# A nanobody against a PIN family toxin

Our target is the toxin component of a toxin-antitoxin system from Nitrospirota, a PIN family protein, and our sequence may be just one domain of it. The site we're looking at lies where helices meet strands, and it offers hydrophobic side chains, exposed backbone and a few polar groups.

Here is the target: MKVVIDCNIFISAGLNRGTCRDLIYELIEHHTVYFSPEIIEEYTVVINRPKFQKVPAFNLILQDLGTVAIIVKPVQLSFKLADPNDETYLATALTAKANVIITGNKKHFPLDEYEGVKILSPREFLDLL

And here is the starting binder, a nanobody: QVQLVESGGGLVQPGGSLRLSCAASGSIGDLAEVGWYRQAPGEQRESVASMNLFIGPEYADSVKGRFTISRDNAKNTVALQMNSLKPEDTAVYYCHARRNYENSSRDYWGQGTQVTVSS

Here is the predicted structure of the unmutated complex.
């Protein structure tokens, strides 16, 4: 599937062995992962926060994501969301013609689907496989 | 498609410095990796320095502390600052980039620029 991954899923994957880490490596190995320059910057800014400096898994995961990630330059949405960061994820997914945005925070997206792009939790995505 | 053009090679004495530049025909901000390789006569092409989307520069052990890779996304250029050059650094230096696609990737290479370190 073609996917865009919320930064919070990456954070959870770096902090703990669990569902989010298993998900990210499933995506790296068997799916297509899309980013935009803005999302790459968000990931980079987050891992440089002081509380995350001593978590070696972040660099390992990013090294592996970097080998497969496809970058798109998002087109501007014709509408607004409450959080501009969520607009970036949606614009990236629509530009890439992705199937899914995977997020732990579905409530930030008023619709369950946008022009064929589904908004799924990590659990919901894994249950489709 | 990405076209890569190197410049800045030449003849230099041991201990000297050179700065290589690579101009890309398109945006480098959407390339998964950019870097420099080199090939001496009779040798295999080897990685010298690289940068990916998220992780900072990586260097071959033989050039660590002497070479510095950088990129300027606004100018679509990648540079290699080479200091404390040694005769064993003599090679053709190639700019390299990789773009990922669904189910594949593509490597792009420049034509190469000669670096000669000799008395």
């Amino acid at each position: 599937m073609k996917v865009v991954i919320d930064c919070n899923i990456f954070i959870s994957a770096g902090l703990n062995r669990g569902t989010c880490r298993d998900l990210i490596y499933e995506l790296i190995e068997h799916h297509t992962v899309y980013f935009s320059p803005e999302i790459i910057e968000e990931y980079t800014v987050v891992i440089n926060r002081p509380k995350f400096q001593k978590v070696p898994a972040f660099n390992l995961i990013l090294q592996d994501l970097g080998t497969v990630a496809i970058i798109v330059k998002p087109v501007q949405l014709s509408f607004k969301l409450a959080d501009p960061n969520d607009e970036t994820y949606l614009a990236t997914a629509l530009t890439a013609k992705a199937n899914v945005i995977i997020t732990g925070n579905k409530k930030h997206f008023p619709l369950d689907e946008y022009e064929g792009v589904k908004i799924l939790s990590p659990r919901e995505f894994l249950d489709l496989l | 498609q990405v076209q890569l053009v190197e410049s800045g090679g030449g003849l230099v004495q041991p201990g000297g410095s050179l700065r290589l530049s690579c101009a890309a025909s398109g945006s480098i901000g959407d390339l998964a990796e950019v870097g420099w390789y080199r090939q001496a006569p009779g040798e295999q092409r080897e990685s010298v320095a690289s940068m990916n989307l998220f992780i900072g520069p990586e260097y071959a052990d033989s050039v660590k502390g002497r070479f510095t890779i950088s990129r300027d996304n606004a100018k679509n250029t990648v540079a290699l600052q080479m200091n404390s050059l040694k005769p064993e650094d003599t090679a053709v230096y190639y700019c390299h980039a990789r773009r990922n696609y669904e189910n594949s990737s593509r490597d792009y290479w420049g034509q190469g620029t000669q670096v000669t370190v000799s008395s």

I number residues sequentially along each chain, not by an antibody scheme. Everything I say about structure and binding comes from computation, and none of it has been measured. We compare each mutant with the parent sequence, meaning the best design so far.

## The target's helix and the loop beyond it

We begin in CDR3. The N100S form of the binder is predicted to grip the target far less tightly. In the parent, N100 hydrogen-bonds to the backbone of target T67 and A69 and rests against V68. With serine, the model can't place the binder with confidence. Serine can also form hydrogen bonds, but it is shorter and probably can't bridge the same backbone groups.

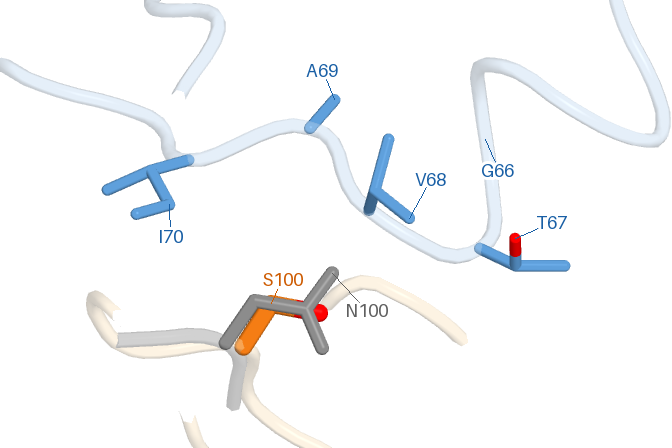
N100S beside target residues G66 to I70, with the old side chain in gray, the new one in orange and the target's residues in blue. The close-ups each come from a single predicted structure, whose polar contacts are dashed; the description keeps to bonds found in a majority of the models.

With the parent as the baseline, G29N, F54Y and R98I together sharply lower predicted affinity. The parent's G29 only grazes target I71, as R98 does G66 and T67. F54, in CDR2, nestles among target F35, I40, Y43, L62, L65 and G66. The mutant has no reliable docked position. A tyrosine hydroxyl could be costly in such greasy surroundings, but we can't separate the three swaps.

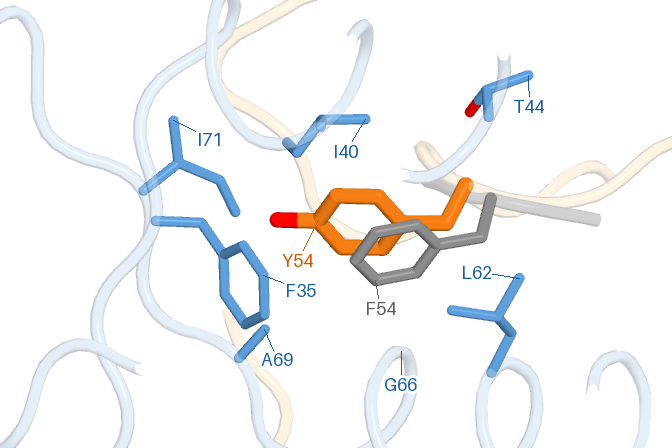
F54Y, laid onto the parent's pose, near target F35, I40, L62 and G66.

## Around the rim

Introducing E58I into the binder keeps its predicted affinity about the same. E58, in CDR2, hydrogen-bonds to target Q63, while isoleucine makes no lasting contact. That bond seems to be worth little, perhaps because water serves both partners about as well. We keep E58.

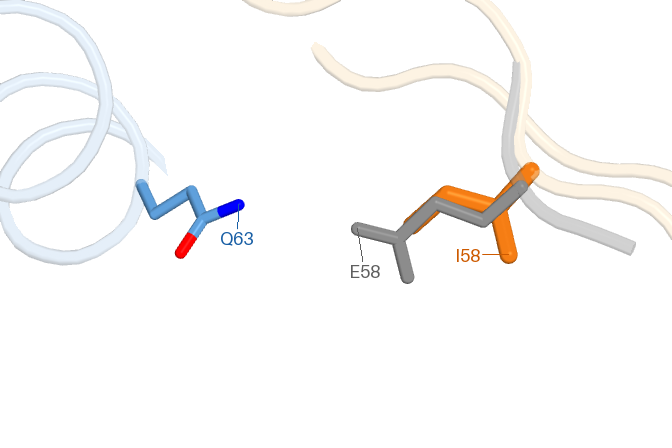
E58I and target Q63.

If we make S27D, in CDR1, the binder is expected to bind about equally well. Serine hydrogen-bonds to target K73, and aspartate lies against that lysine and forms a salt bridge. Why no gain? Pairing charges means partly stripping them of water, which may cancel the benefit. S27 stays.

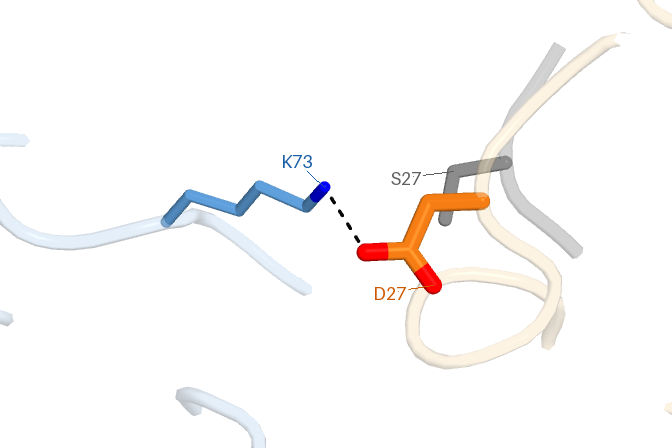
S27D and target K73.

Here's what A32Y, F54L and E58L do together: they lower predicted affinity a great deal. In the parent, A32 of CDR1 brushes target G66 and A69, F54 fills the hydrophobic patch, and E58 bonds to Q63. The mutant can't be docked convincingly. Since isoleucine is tolerated at 58, I suspect the bulky tyrosine or the missing phenyl ring, though neither is isolated here.

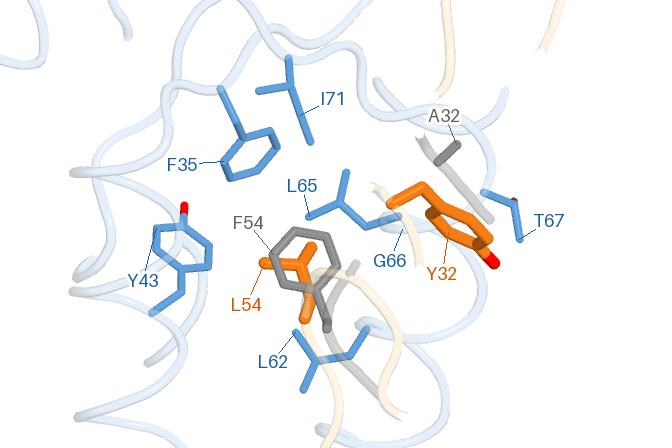
F54L and A32Y near target F35, Y43, L62, L65 and G66.

The G29L form is modelled to hold the target about as tightly as the parent. Where glycine hardly reaches target I71, leucine settles against P37. That's a reasonable hydrophobic pairing, but it brings no clear gain, so the parent is unchanged.

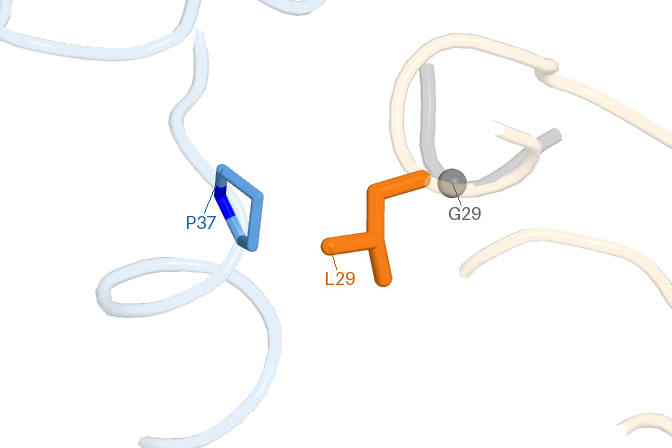
G29L and target P37.

## CDR2 and CDR3 across the middle of the site

Relative to the parent, L53P raises predicted affinity. Leucine and proline both sit against target I40 and I71. Nearby, binder F54 trades target Y43 for A69, I55 loses N59, and N100 no longer leans on V68. Those contacts don't explain the gain. Proline restricts the backbone, so it may hold CDR2 in a shape that suits binding. This mutant becomes our parent.

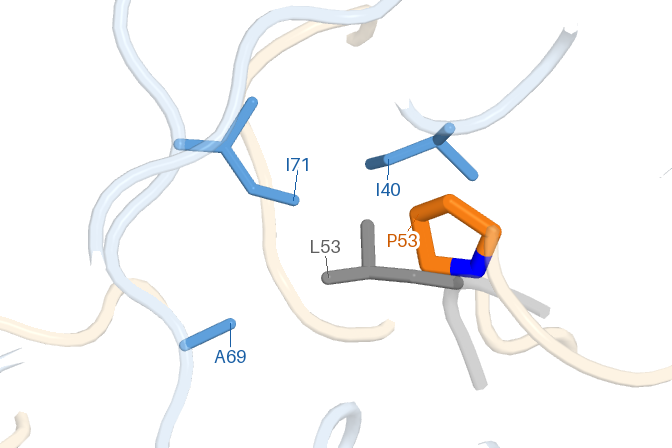
L53P with target I40, A69 and I71.

Introducing F54V greatly lowers the binder's computed affinity. The phenyl ring lies against target F35, I40, L62, G66 and A69, and with valine we get no dependable complex. This time the swap stands alone. Valine is hydrophobic too, so the patch probably needs the reach and broad face of the ring.

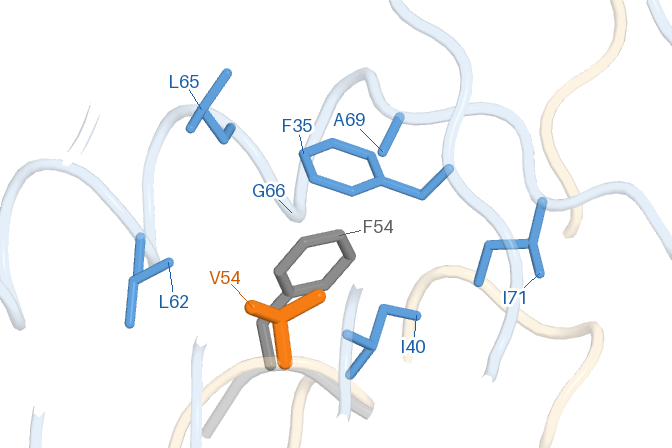
F54V among target F35, I40, L62, G66 and A69.

If we make N100W, the binder is predicted to bind far worse. Asparagine bonds to the backbone of target T67 and A69, whereas tryptophan leaves the model unsure where the binder sits. A smaller residue and a larger one have now both fared badly, which suggests that the amide's particular length and bonding geometry matter.

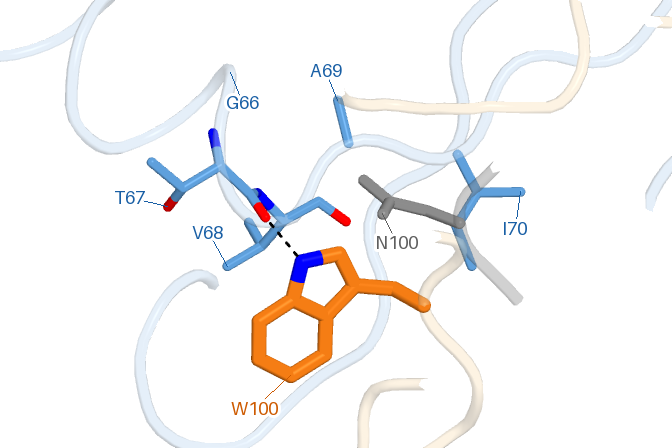
N100W beside target residues G66 to I70.

Here's what P53M, N100W and E102Q do in combination: they cut predicted affinity steeply. They replace the proline against target I40 and I71, the backbone-binding asparagine, and the CDR3 glutamate that forms a salt bridge with target K2. No trustworthy arrangement emerges. N100W alone is enough for such a drop, so we learn little about the other two swaps.

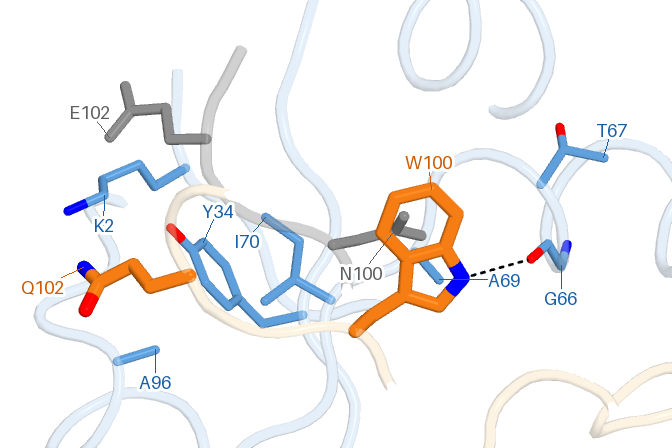
N100W and E102Q near target K2, Y34, T67, A69 and I70.

The P53G form is expected to grip the target much less tightly. Proline presses on target I40 and I71, but glycine just skims I40 and T44, and binder D30 also loses its contact with I71. Glycine removes both hydrophobic surface and backbone restraint. That fits the order we see: proline, which offers both, then leucine, then glycine.

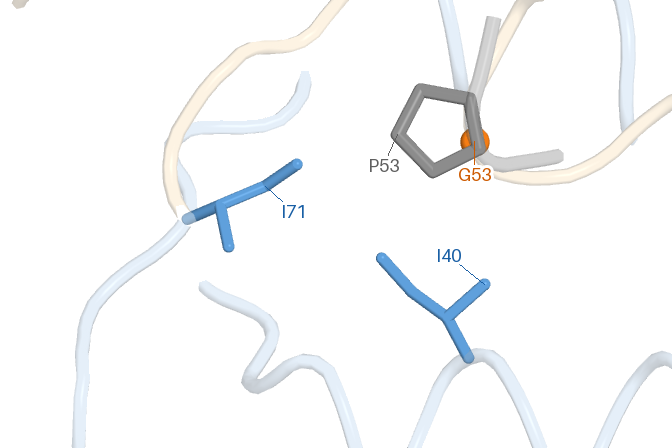
P53G with target I40 and I71.

## CDR1 and the neighbouring loops

Set against the parent, D30L raises predicted affinity. Aspartate, in CDR1, touches target I71 and K73. Leucine keeps those and adds P37 and V72. Elsewhere, binder F54 exchanges target A69 for Y43, I55 regains N59, and E58 bonds to Q63. This stretch is largely nonpolar, including the stem of the lysine, so leucine probably suits it better than a carboxylate does. We carry L30 forward.

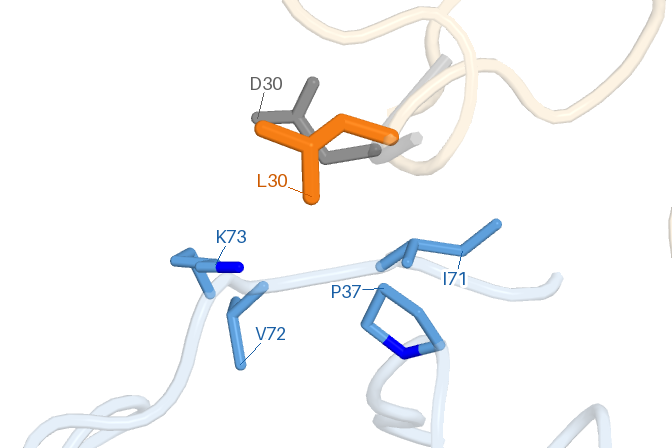
D30L with target P37, I71, V72 and K73.

Introducing A32N into the binder raises its modelled affinity. Alanine makes only glancing contact with target G66, A69 and I71, while asparagine hydrogen-bonds to the backbone of G66 and A69. Binder N100 also gains a bond to the backbone of V68, although P53 loses I71 and E58 loses Q63. The likely benefit is an amide satisfying exposed backbone where the helix ends. N32 joins the parent sequence.

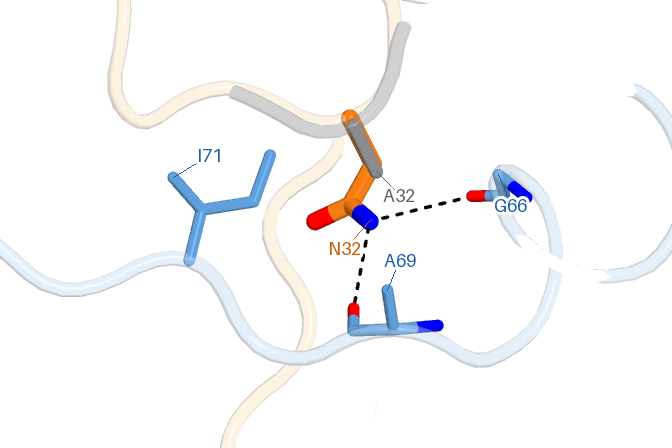
A32N with target G66, A69 and I71.

If we make G29L, I55T and S104G together, the binder is predicted to bind better. L29 rests on target P37, which glycine only brushed. At 55, isoleucine touches target L62 and Q63, and threonine keeps just Q63. Position 104, in CDR3, has no stable contact either way, and binder F54 regains target A69. G29L alone was neutral in an earlier parent, and the contacts don't tell us which swap helps here. All three go forward.

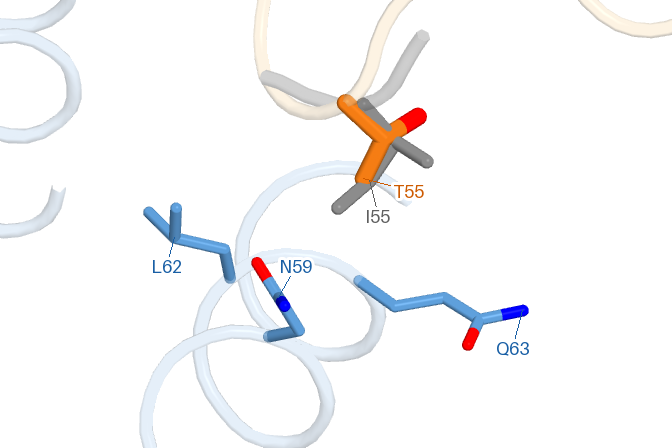
I55T with target N59, L62 and Q63.

Here's what N100A does to this binder: it lowers predicted affinity drastically. In this parent, N100 bonds to the backbone of target T67, V68 and A69 and lies against I70. Alanine's side chain can't form hydrogen bonds, and the model finds no convincing placement. Even with our accumulated gains, the interface appears to depend on this amide, so we keep it.

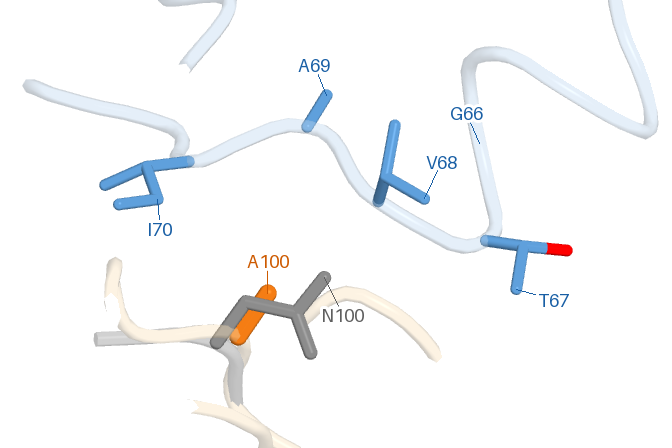
N100A, laid onto the parent's pose, beside target residues G66 to I70.

## The whole interface

The best design overall carries G29L, D30L, A32N, L53P, I55T and S104G. It is predicted to bind far better than the starting nanobody, and its interface is modelled with confidence.

Here is its sequence: QVQLVESGGGLVQPGGSLRLSCAASGSILLLNEVGWYRQAPGEQRESVASMNPFTGPEYADSVKGRFTISRDNAKNTVALQMNSLKPEDTAVYYCHARRNYENGSRDYWGQGTQVTVSS

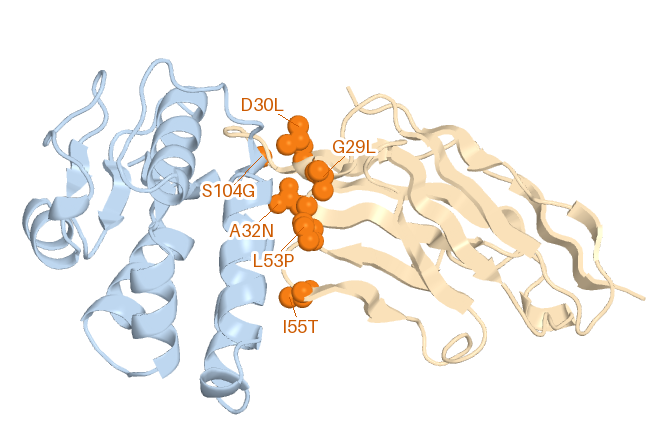
The final complex, with the target in pale blue, the binder in pale orange and the side chains that differ from the start as orange spheres.

So what does this target want? The predictions favor a phenylalanine at binder position 54, in the patch formed by target F35, I40, L62, L65, G66 and A69, with a proline at 53 against I40. They favor asparagines at 100 and 32, whose amides bond to the target backbone from G66 to A69. And they favor a hydrophobic side chain, leucine, at 30, across target P37, I71, V72 and K73.

Binder E102 pairs with target K2, hydrogen-bonds to Y34 and touches I70, but it is never changed alone, so its worth is uncertain. L29, T55 and G104 are favored only as a group. Polar contacts at the rim, from binder positions 27 and 58, seem to leave room for choice.

What the predictions warn against is shrinking the ring at 54 to valine, putting glycine at 53, or trading the amide at 100 for something smaller or bulkier.